# Editing a nanobody against a Pseudomonadota transposase

The target was a Pseudomonadota protein annotated as "transposase and inactivated derivatives."

Target sequence, possibly a single domain: MARLARVVIPGHPHHVTQRGNGRARTFFEDGDYALYRDLLAANCKAADVQVWAWCLMPNHVHLILVPSDPDGLRRALARVHRSYAGAIQARRKRTGHFWILR

Starting nanobody, numbered sequentially along the chain: QVQLQESGGGLVQPGGSLRLSCAASGSISSFLMVGWYRQAPGKQRELVAAILSDGRIFYADSVKGRFTISRDNAKNTVYLQMNSLKPEDTAVYYCTAAAPSRPGYYWGQGTQVTVSS

Co-folded model of the target and the binder:
């Protein structure tokens, strides 16, 4: 991702992506997609981030998010991805990095 | 690879109307967001209108009630109907799309809209 694309502008839509480590699957059953969406909704609401769109694919996600402050995206996404990864890794009895770093 | 081609720009008197079109090389029904940005000289690009994948529509406050965004999925075309045009609407208008094929946005080449007596 180009450095210029990482500038966060409150009030504007941002195309956010996140991929599984080593291109591994991140969604294994229908309930996993539902869990991710629920976590996304709750944590974005808590951070005052609007969710304009999502596309959940087996090994990555695409989101269109609109923050109200410069840190909202980081706060919301960190909580969503940490909570989701924790739930999946616990169920699958796995450790290590679930999402690709960076 | 998505290509976006705008058309319909031009010179118009205040109070006039224009309709912009944006032809996409891919299926617009698969886009996360499709819409229009504009950039006036010396100003930052601003989002004018967008259609989201769930059907919701966004308008900038400065154009609400005057502009209407629509799409024709069969023709892979997005439209911006601009009514009651004002000199401050003068800008280059860009068709823009976010698709799950890559991060960031696809951009058209832009079409000039000039509102002047």
């Amino acid at each position: 991702m180009a450095r210029l694309a990482r500038v966060v502008i409150p009030g504007h839509p941002h195309h956010v992506t996140q991929r599984g480590n080593g291109r591994a699957r991140t969604f294994f059953e229908d309930g996993d997609y539902a869990l991710y969406r629920d976590l996304l909704a709750a944590n974005c609401k808590a951070a005052d981030v609007q969710v304009w769109a999502w596309c959940l694919m087996p090994n990555h996600v695409h989101l269109i998010l609109v923050p109200s402050d410069p840190d909202g995206l980081r706060r919301a996404l960190a909580r969503v991805h940490r909570s989701y990864a924790g739930a999946i890794q616990a169920r699958r009895k796995r450790t290590g990095h679930f999402w690709i770093l960076r | 690879q998505v290509q976006l081609q705008e058309s319909g720009g031009g010179l118009v008197q205040p109070g006039g109307s224009l309709r912009l079109s944006c032809a996409a090389s891919g299926s617009i029904s698969s886009f996360l967001m499709v819409g229009w940005y504009r950039q006036a000289p010396g100003k930052q690009r601003e989002l004018v209108a967008a259609i989201l994948s769930d059907g919701r529509i966004f308008y900038a406050d400065s154009v609400k009630g005057r502009f209407t965004i629509s799409r024709d999925n069969a023709k892979n075309t997005v439209y911006l109907q601009m009514n009651s045009l004002k000199p401050e609407d003068t800008a280059v208008y860009y068709c823009t799309a976010a698709a799950p094929s890559r991060p960031g946005y696809y951009w058209g080449q832009g079409t000039q809209v000039t509102v002047s007596s």

Every structure and binding effect described here was predicted by computer, and none was measured in a laboratory.

## Round 1: Y105L

We begin in the nanobody's third binding loop, CDR3, where Tyr105 made a hydrogen bond to the backbone of target Pro13. The edit was Y105L.

Predicted binding was reduced, so the starting design remained the parent sequence, the best so far and the basis for the next edit. Leu105 only grazed Pro13, although binder Ala98 gained contact with target Ile64. Leucine, shorter and without a flat ring, probably covered this surface less well.

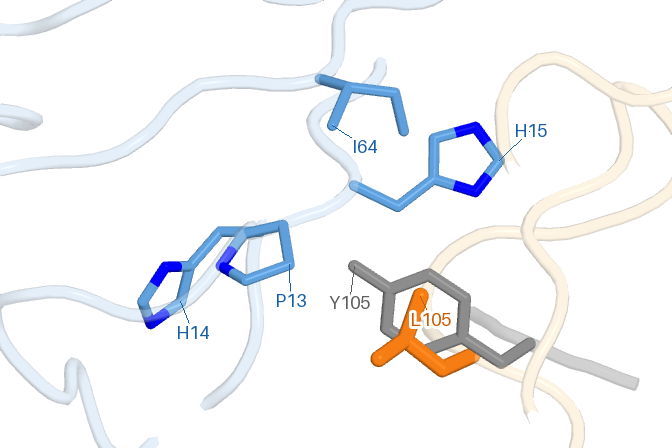
Y105L near target Pro13, His14, His15 and Ile64, with the old side chain in gray, the new one in orange and target residues in blue. The close-ups each come from a single predicted structure, whose polar contacts are dashed; some don't hold up in repeat predictions, and the text doesn't count them.

## Round 2: P100T

In the same loop, binder Pro100 rested against target His62 and formed a backbone hydrogen bond with it. P100T put threonine there.

Predicted affinity rose, and this design became the parent sequence. Thr100 kept both interactions and also packed against target Cys55. Its compact, branched side chain likely filled a little more of the space along the target's strands.

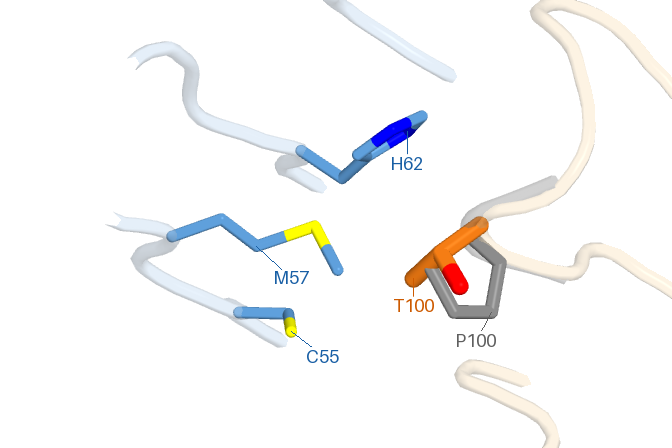
P100T beside target Cys55, Met57 and His62.

## Round 3: A98S

Next, A98S added a hydroxyl to CDR3 residue Ala98, which lightly touched target His15 and Ile64.

Predicted affinity fell, and the edit was dropped. Yet Ser98 did form a hydrogen bond to His15. A polar group gives up its bonds to water when it enters an interface, and the new bond may not have repaid that cost.

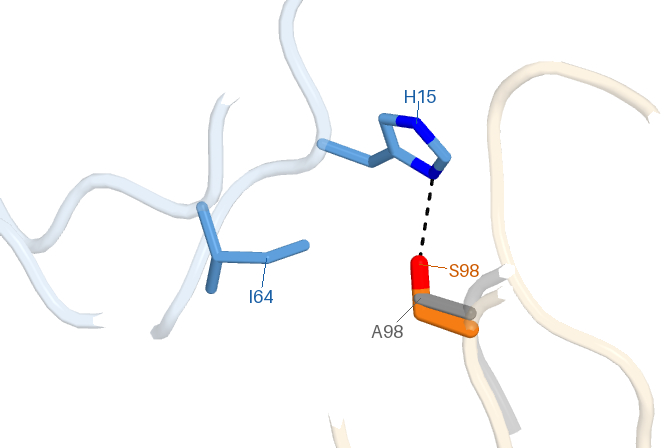
A98S with target His15 and Ile64.

## Round 4: R102L

Binder Arg102, also in CDR3, only brushed target His15 and His62. R102L exchanged this long, charged side chain for a hydrophobic one.

Predicted binding was sharply reduced, and the parent sequence stood. The variant could not be placed reliably on the target. Arginine's faint contacts did not explain so large a loss; perhaps it supported the loop's shape.

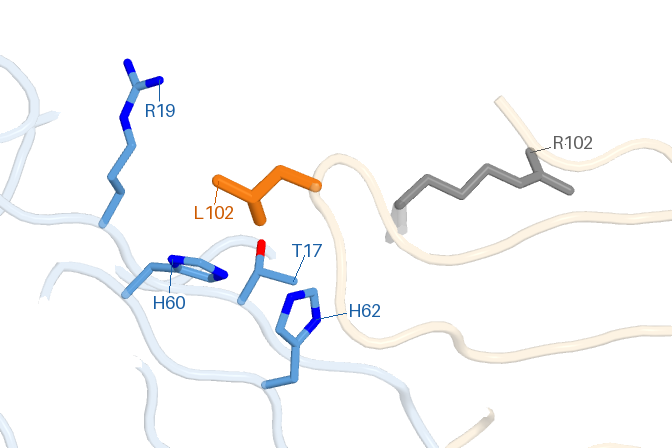
R102L near target Thr17, Arg19, His60 and His62.

## Round 5: T100S

We return to binder Thr100, which packed against target Cys55 and His62 and made a backbone hydrogen bond to the latter. T100S removed its methyl group.

Predicted affinity fell steeply, so threonine stayed. No trustworthy model of the complex emerged. Since serine retains the hydroxyl, the likely loss was the methyl's packing, or the restraint that a branched side chain places on a loop.

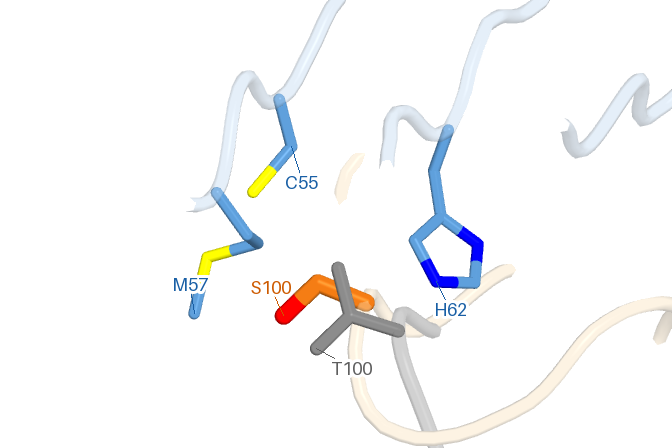
T100S alongside target Cys55, Met57 and His62.

## Round 6: T100N

T100N offered a longer polar side chain in place of the same threonine, with its contacts to target Cys55 and His62.

Here predicted binding was reduced, and the parent sequence was kept. Asn100 preserved the packing and backbone hydrogen bond at His62 but lost Cys55. An amide was probably a poorer partner than threonine's methyl for that largely nonpolar side chain.

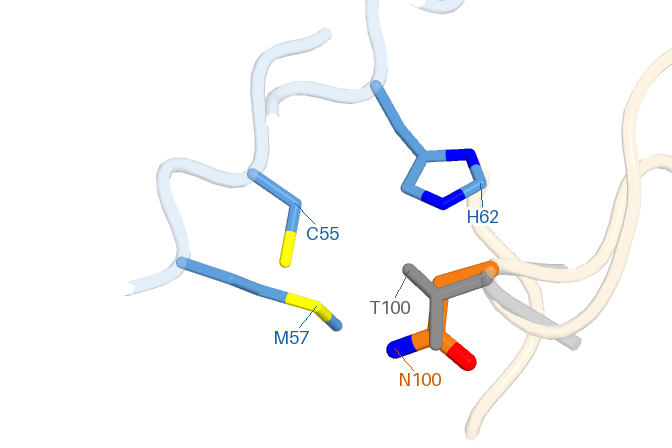
T100N with target Cys55, Met57 and His62.

## Round 7: R56K

Now we move to CDR2, where binder Arg56 made hydrogen bonds to the backbone of target Val51 and Trp52. R56K changed the side chain while conserving its positive charge.

The result was a large fall in predicted affinity, and arginine was retained. Lys56 had no stable contact with the target, and binder Leu32 lost target Ala53. New contacts from binder Ala98 to target His15, and from binder Tyr105 to the backbone of target His14, did not compensate. Charge alone was apparently insufficient: arginine's broad guanidinium group can bridge backbone oxygens that lysine's single amine struggles to span.

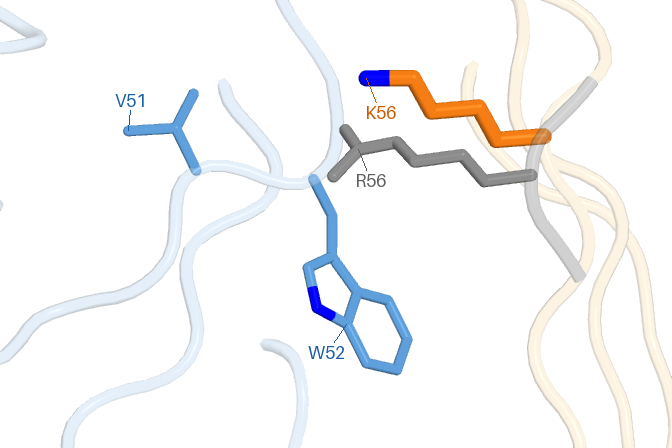
R56K beside target Val51 and Trp52.

## Round 8: G104R

Back in CDR3, Gly104 formed a backbone hydrogen bond with target His15. G104R gave this position a long, charged side chain.

Predicted binding was greatly reduced, and the edit was discarded. The binder's position became uncertain, leaving no contacts to interpret. Glycine allows close approach and unusual backbone angles, and arginine may have interfered with either.

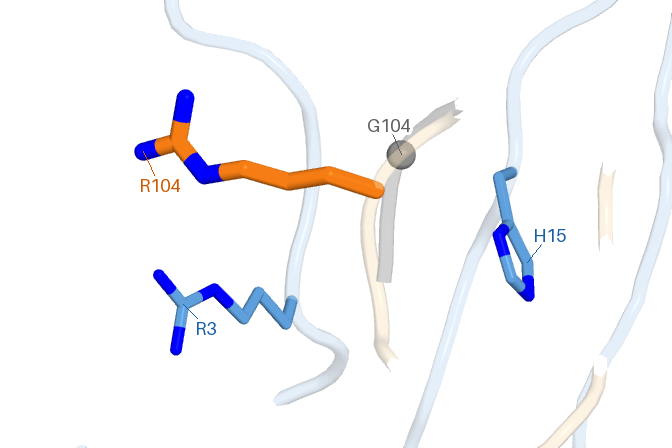
G104R near target Arg3 and His15.

## Round 9: L52F

The binder's Leu52, in CDR2, lay against the target's Trp52; the shared number is a coincidence. L52F introduced an aromatic ring.

Predicted affinity dropped sharply, leaving the parent sequence in place. No dependable binding arrangement was found. Aromatic rings often pair well, but binder Met33, Leu47 and Phe58 already surrounded this tryptophan, and there may have been no room for phenylalanine.

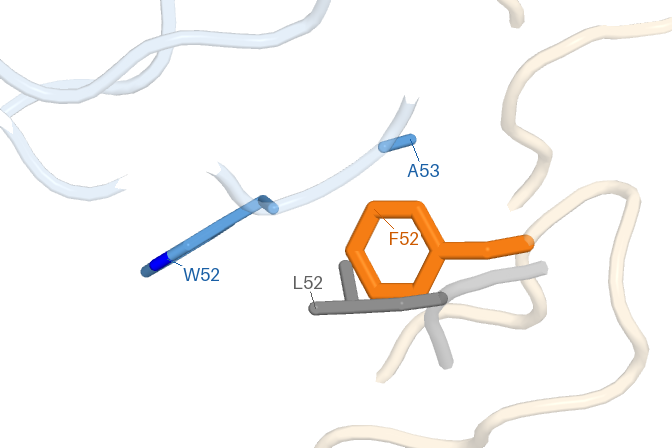
L52F with target Trp52 and Ala53.

## Round 10: L52R

L52R tested arginine in place of that same leucine against target Trp52.

This edit also greatly reduced predicted binding and was set aside. Again the complex could not be modelled with confidence. Arginine can stack on tryptophan, but here it probably brought too much length, as well as a charge, into a tight hydrophobic cluster.

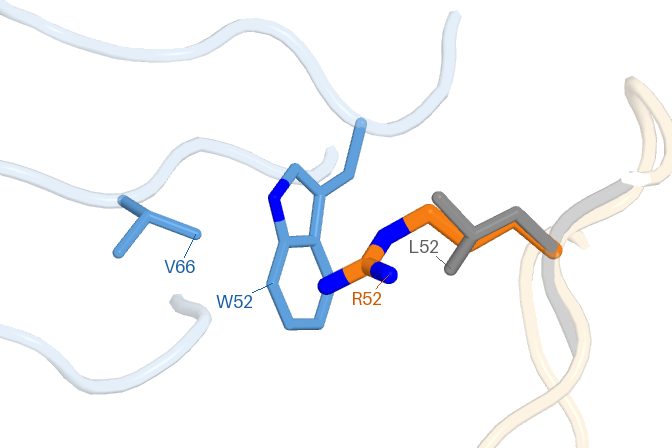
L52R, with the variant laid onto the earlier design's pose, near target Trp52 and Val66.

## Round 11: L52V

With L52V, the binder's leucine on target Trp52 gave way to a side chain one carbon smaller.

Predicted binding was improved, and Val52 joined Thr100 in the parent sequence. Valine still packed against Trp52, so the contacts alone did not explain the gain. Taken together, the edits at this position suggested limited space, best filled by a small hydrophobic residue.

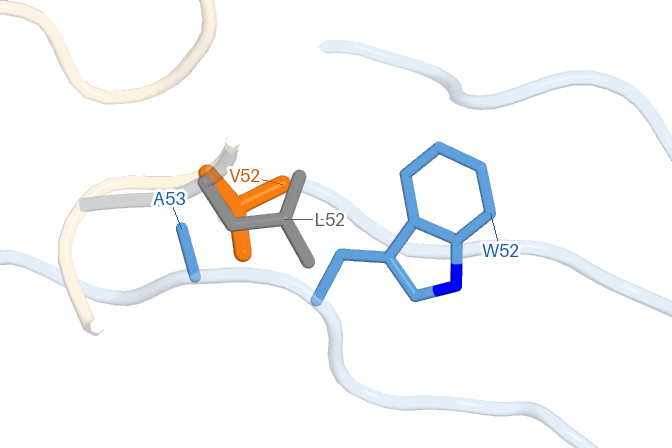
L52V beside target Trp52 and Ala53.

## Round 12: L32M

In CDR1, binder Leu32 packed against target His15, Ala53, His62 and Ile64. L32M substituted a more flexible, unbranched side chain.

Predicted binding was essentially unchanged, and the parent sequence kept leucine. Met32 held on to Ala53, His62 and Ile64 while trading His15 for target Trp54 and Leu63. This patch seemed to accept either hydrophobic shape, with the gains and losses roughly balancing.

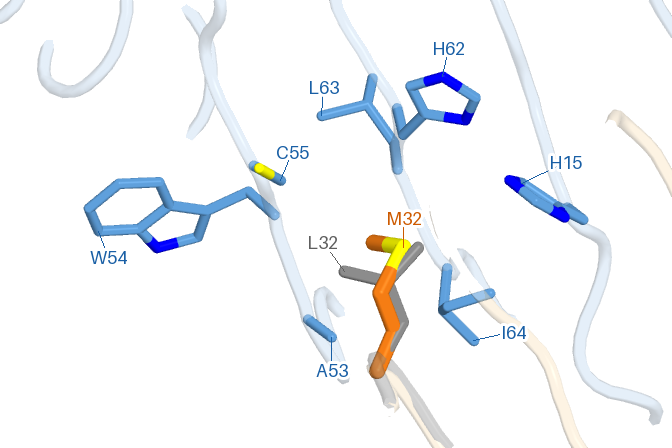
L32M among target His15, Ala53, Trp54, His62, Leu63 and Ile64.

## Round 13: Y105Q

By now, binder Tyr105 both hydrogen-bonded to the backbone of target Pro13 and packed against target His15. Y105Q replaced it with a flexible polar residue.

Predicted affinity fell a long way, and the edit was rejected. Gln105 made only glancing contact with target Ala5 and Val7, and the binder's framework residue Leu47 lost target Trp52. Glutamine can form hydrogen bonds too, so the result pointed toward the ring as the important feature.

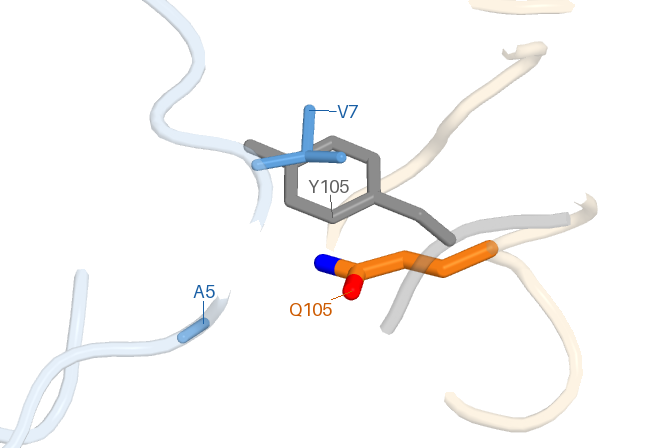
Y105Q, with the old binder laid onto the new pose, near target Ala5 and Val7.

## Round 14: G104N

G104N revisited the binder glycine whose backbone bonded to target His15. Asparagine can often adopt backbone angles otherwise typical of glycine.

Predicted binding was strongly reduced, so glycine remained. Asn104 kept the hydrogen bond and even packed against His15, but neighboring binder Tyr105 lost its bond to target Pro13. Accommodating a side chain may have shifted this part of the loop.

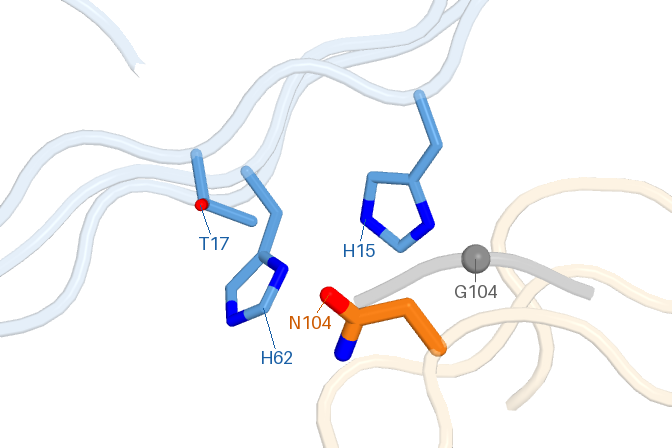
G104N with target His15, Thr17 and His62.

## Round 15: Y105F

Y105F removed just the hydroxyl from binder Tyr105, the residue bonded to the backbone of target Pro13 and resting on His15.

Predicted affinity rose, and the edit entered the parent sequence. The hydrogen bond was gone, but Phe105 packed against Pro13, His14 and His15, while binder Ala50 gained contact with target Trp52. Set beside leucine and glutamine, this suggested that the site favored an aromatic ring, which could settle better without a hydroxyl to satisfy.

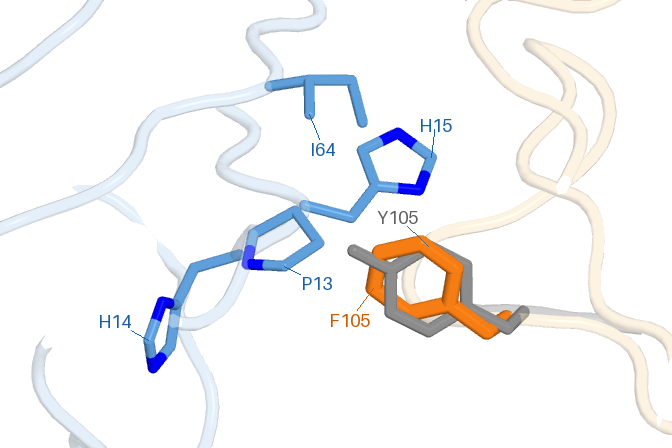
Y105F near target Pro13, His14, His15 and Ile64.

## Round 16: A99Y

CDR3 residue Ala99 made only marginal contact with target His15 and His62. A99Y greatly enlarged it.

Predicted affinity stayed about level, and the edit was not carried forward. Tyr99 touched the same histidines just as lightly. Binder Met33 gained target Ile64, while binder Ala50 lost target Trp52 and binder Thr100 lost its packing on His62. The ring probably pointed away from the interface.

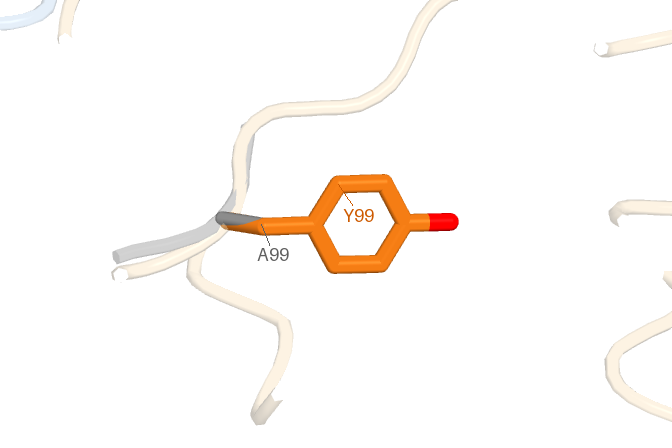
A99Y, with no target residue close enough to be drawn.

## Round 17: G104S

G104S placed a small polar side chain on binder Gly104, with its backbone hydrogen bond to target His15.

Once more predicted binding was greatly reduced, and the parent sequence stood. Ser104 lost the bond and scarcely reached His15. Binder Leu47 also lost target Pro13, and binder Thr100 lost a contact it had acquired with target Met57. With arginine, asparagine and serine all costly, the loop appeared to need glycine's tiny size or backbone freedom.

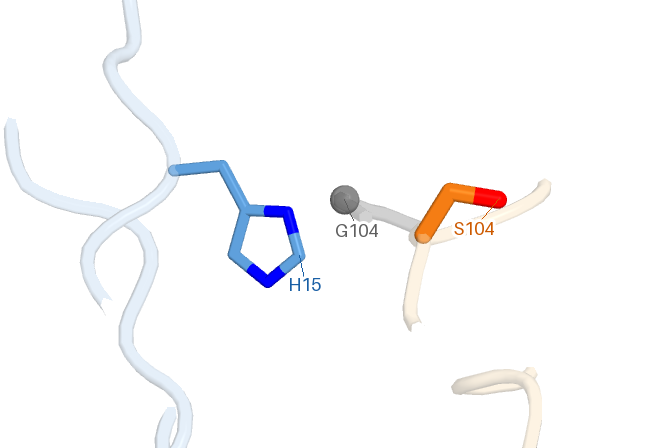
G104S, with the old binder laid onto the new pose, beside target His15.

## Round 18: T100Y

Binder Thr100 now packed against target Cys55, Met57 and His62 and retained its backbone hydrogen bond to His62. T100Y put a large aromatic residue there.

Predicted affinity fell, and threonine was kept. Tyr100 contacted only Cys55, although binder Met33 picked up target Ile64. The bulky ring likely held the loop too far from His62 for the backbone bond to form.

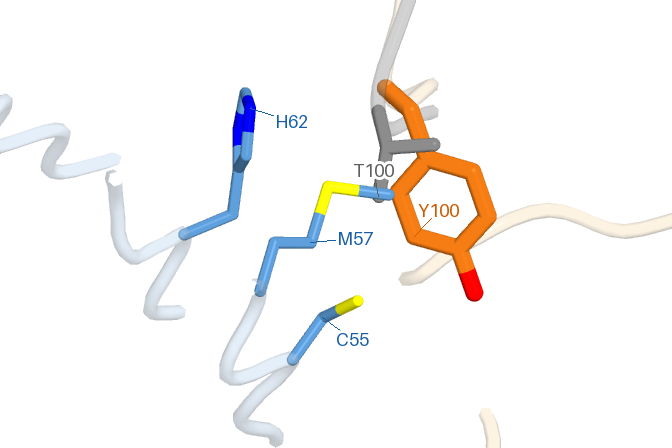
T100Y near target Cys55, Met57 and His62.

## Round 19: F58V

In CDR2, binder Phe58 packed against target Trp52. F58V exchanged its ring for a small, branched side chain.

Predicted binding was reduced, and the edit was not adopted. Val58 still touched Trp52, but binder Ala50 no longer did, and binder Leu47 lost target Pro13. The larger ring probably helped keep this whole hydrophobic cluster seated.

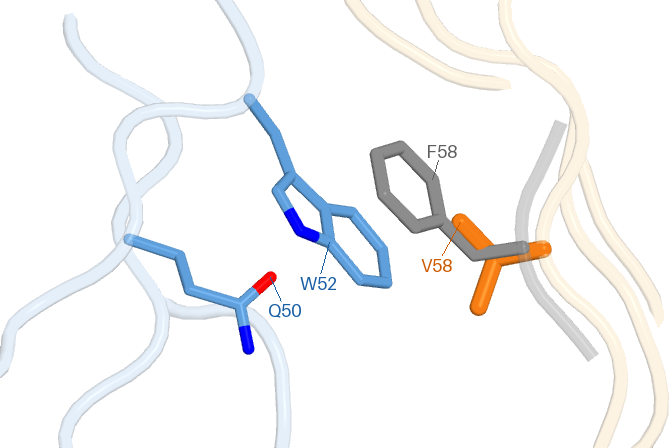
F58V beside target Gln50 and Trp52.

## The final design and what the target wants

The best design carried P100T, L52V and Y105F. Its predicted binding was greatly improved over the start, and its interface was modelled with confidence.

Final sequence: QVQLQESGGGLVQPGGSLRLSCAASGSISSFLMVGWYRQAPGKQRELVAAIVSDGRIFYADSVKGRFTISRDNAKNTVYLQMNSLKPEDTAVYYCTAAATSRPGFYWGQGTQVTVSS

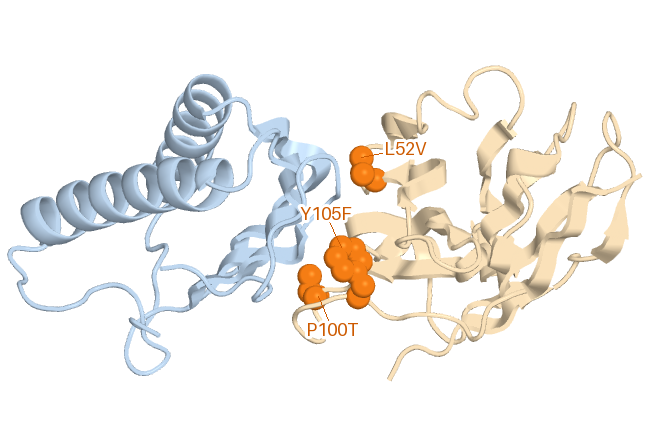
The whole final complex, with the target in pale blue, the binder in pale orange and the side chains that differ from the start as orange spheres.

So what did the predictions favor? Around target Trp52, they favored a closely fitted hydrophobic cluster of binder Met33, Leu47, Ala50, Val52 and Phe58, with a small side chain at binder position 52 and a ring at 58. Beside it, binder Arg56 supplied hydrogen bonds to the target backbone that lysine did not reproduce. Binder position 32 accepted leucine or methionine against target Ala53, His62 and Ile64.

In CDR3, the predictions favored compact, branched threonine at 100 against target Cys55, Met57 and His62, glycine at 104 for the backbone bond to target His15, and phenylalanine at 105 across target Pro13, His14 and His15. Alanine was preferred to serine at 98, and arginine to leucine at 102 despite its faint contacts, while extra bulk at 99 brought no benefit.

The things to avoid, by these predictions, were bulk or charge at binder position 52, a side chain at 104, and loss of the rings at 58 and 105. On this surface, a snug fit seemed to matter more than adding a side-chain hydrogen bond.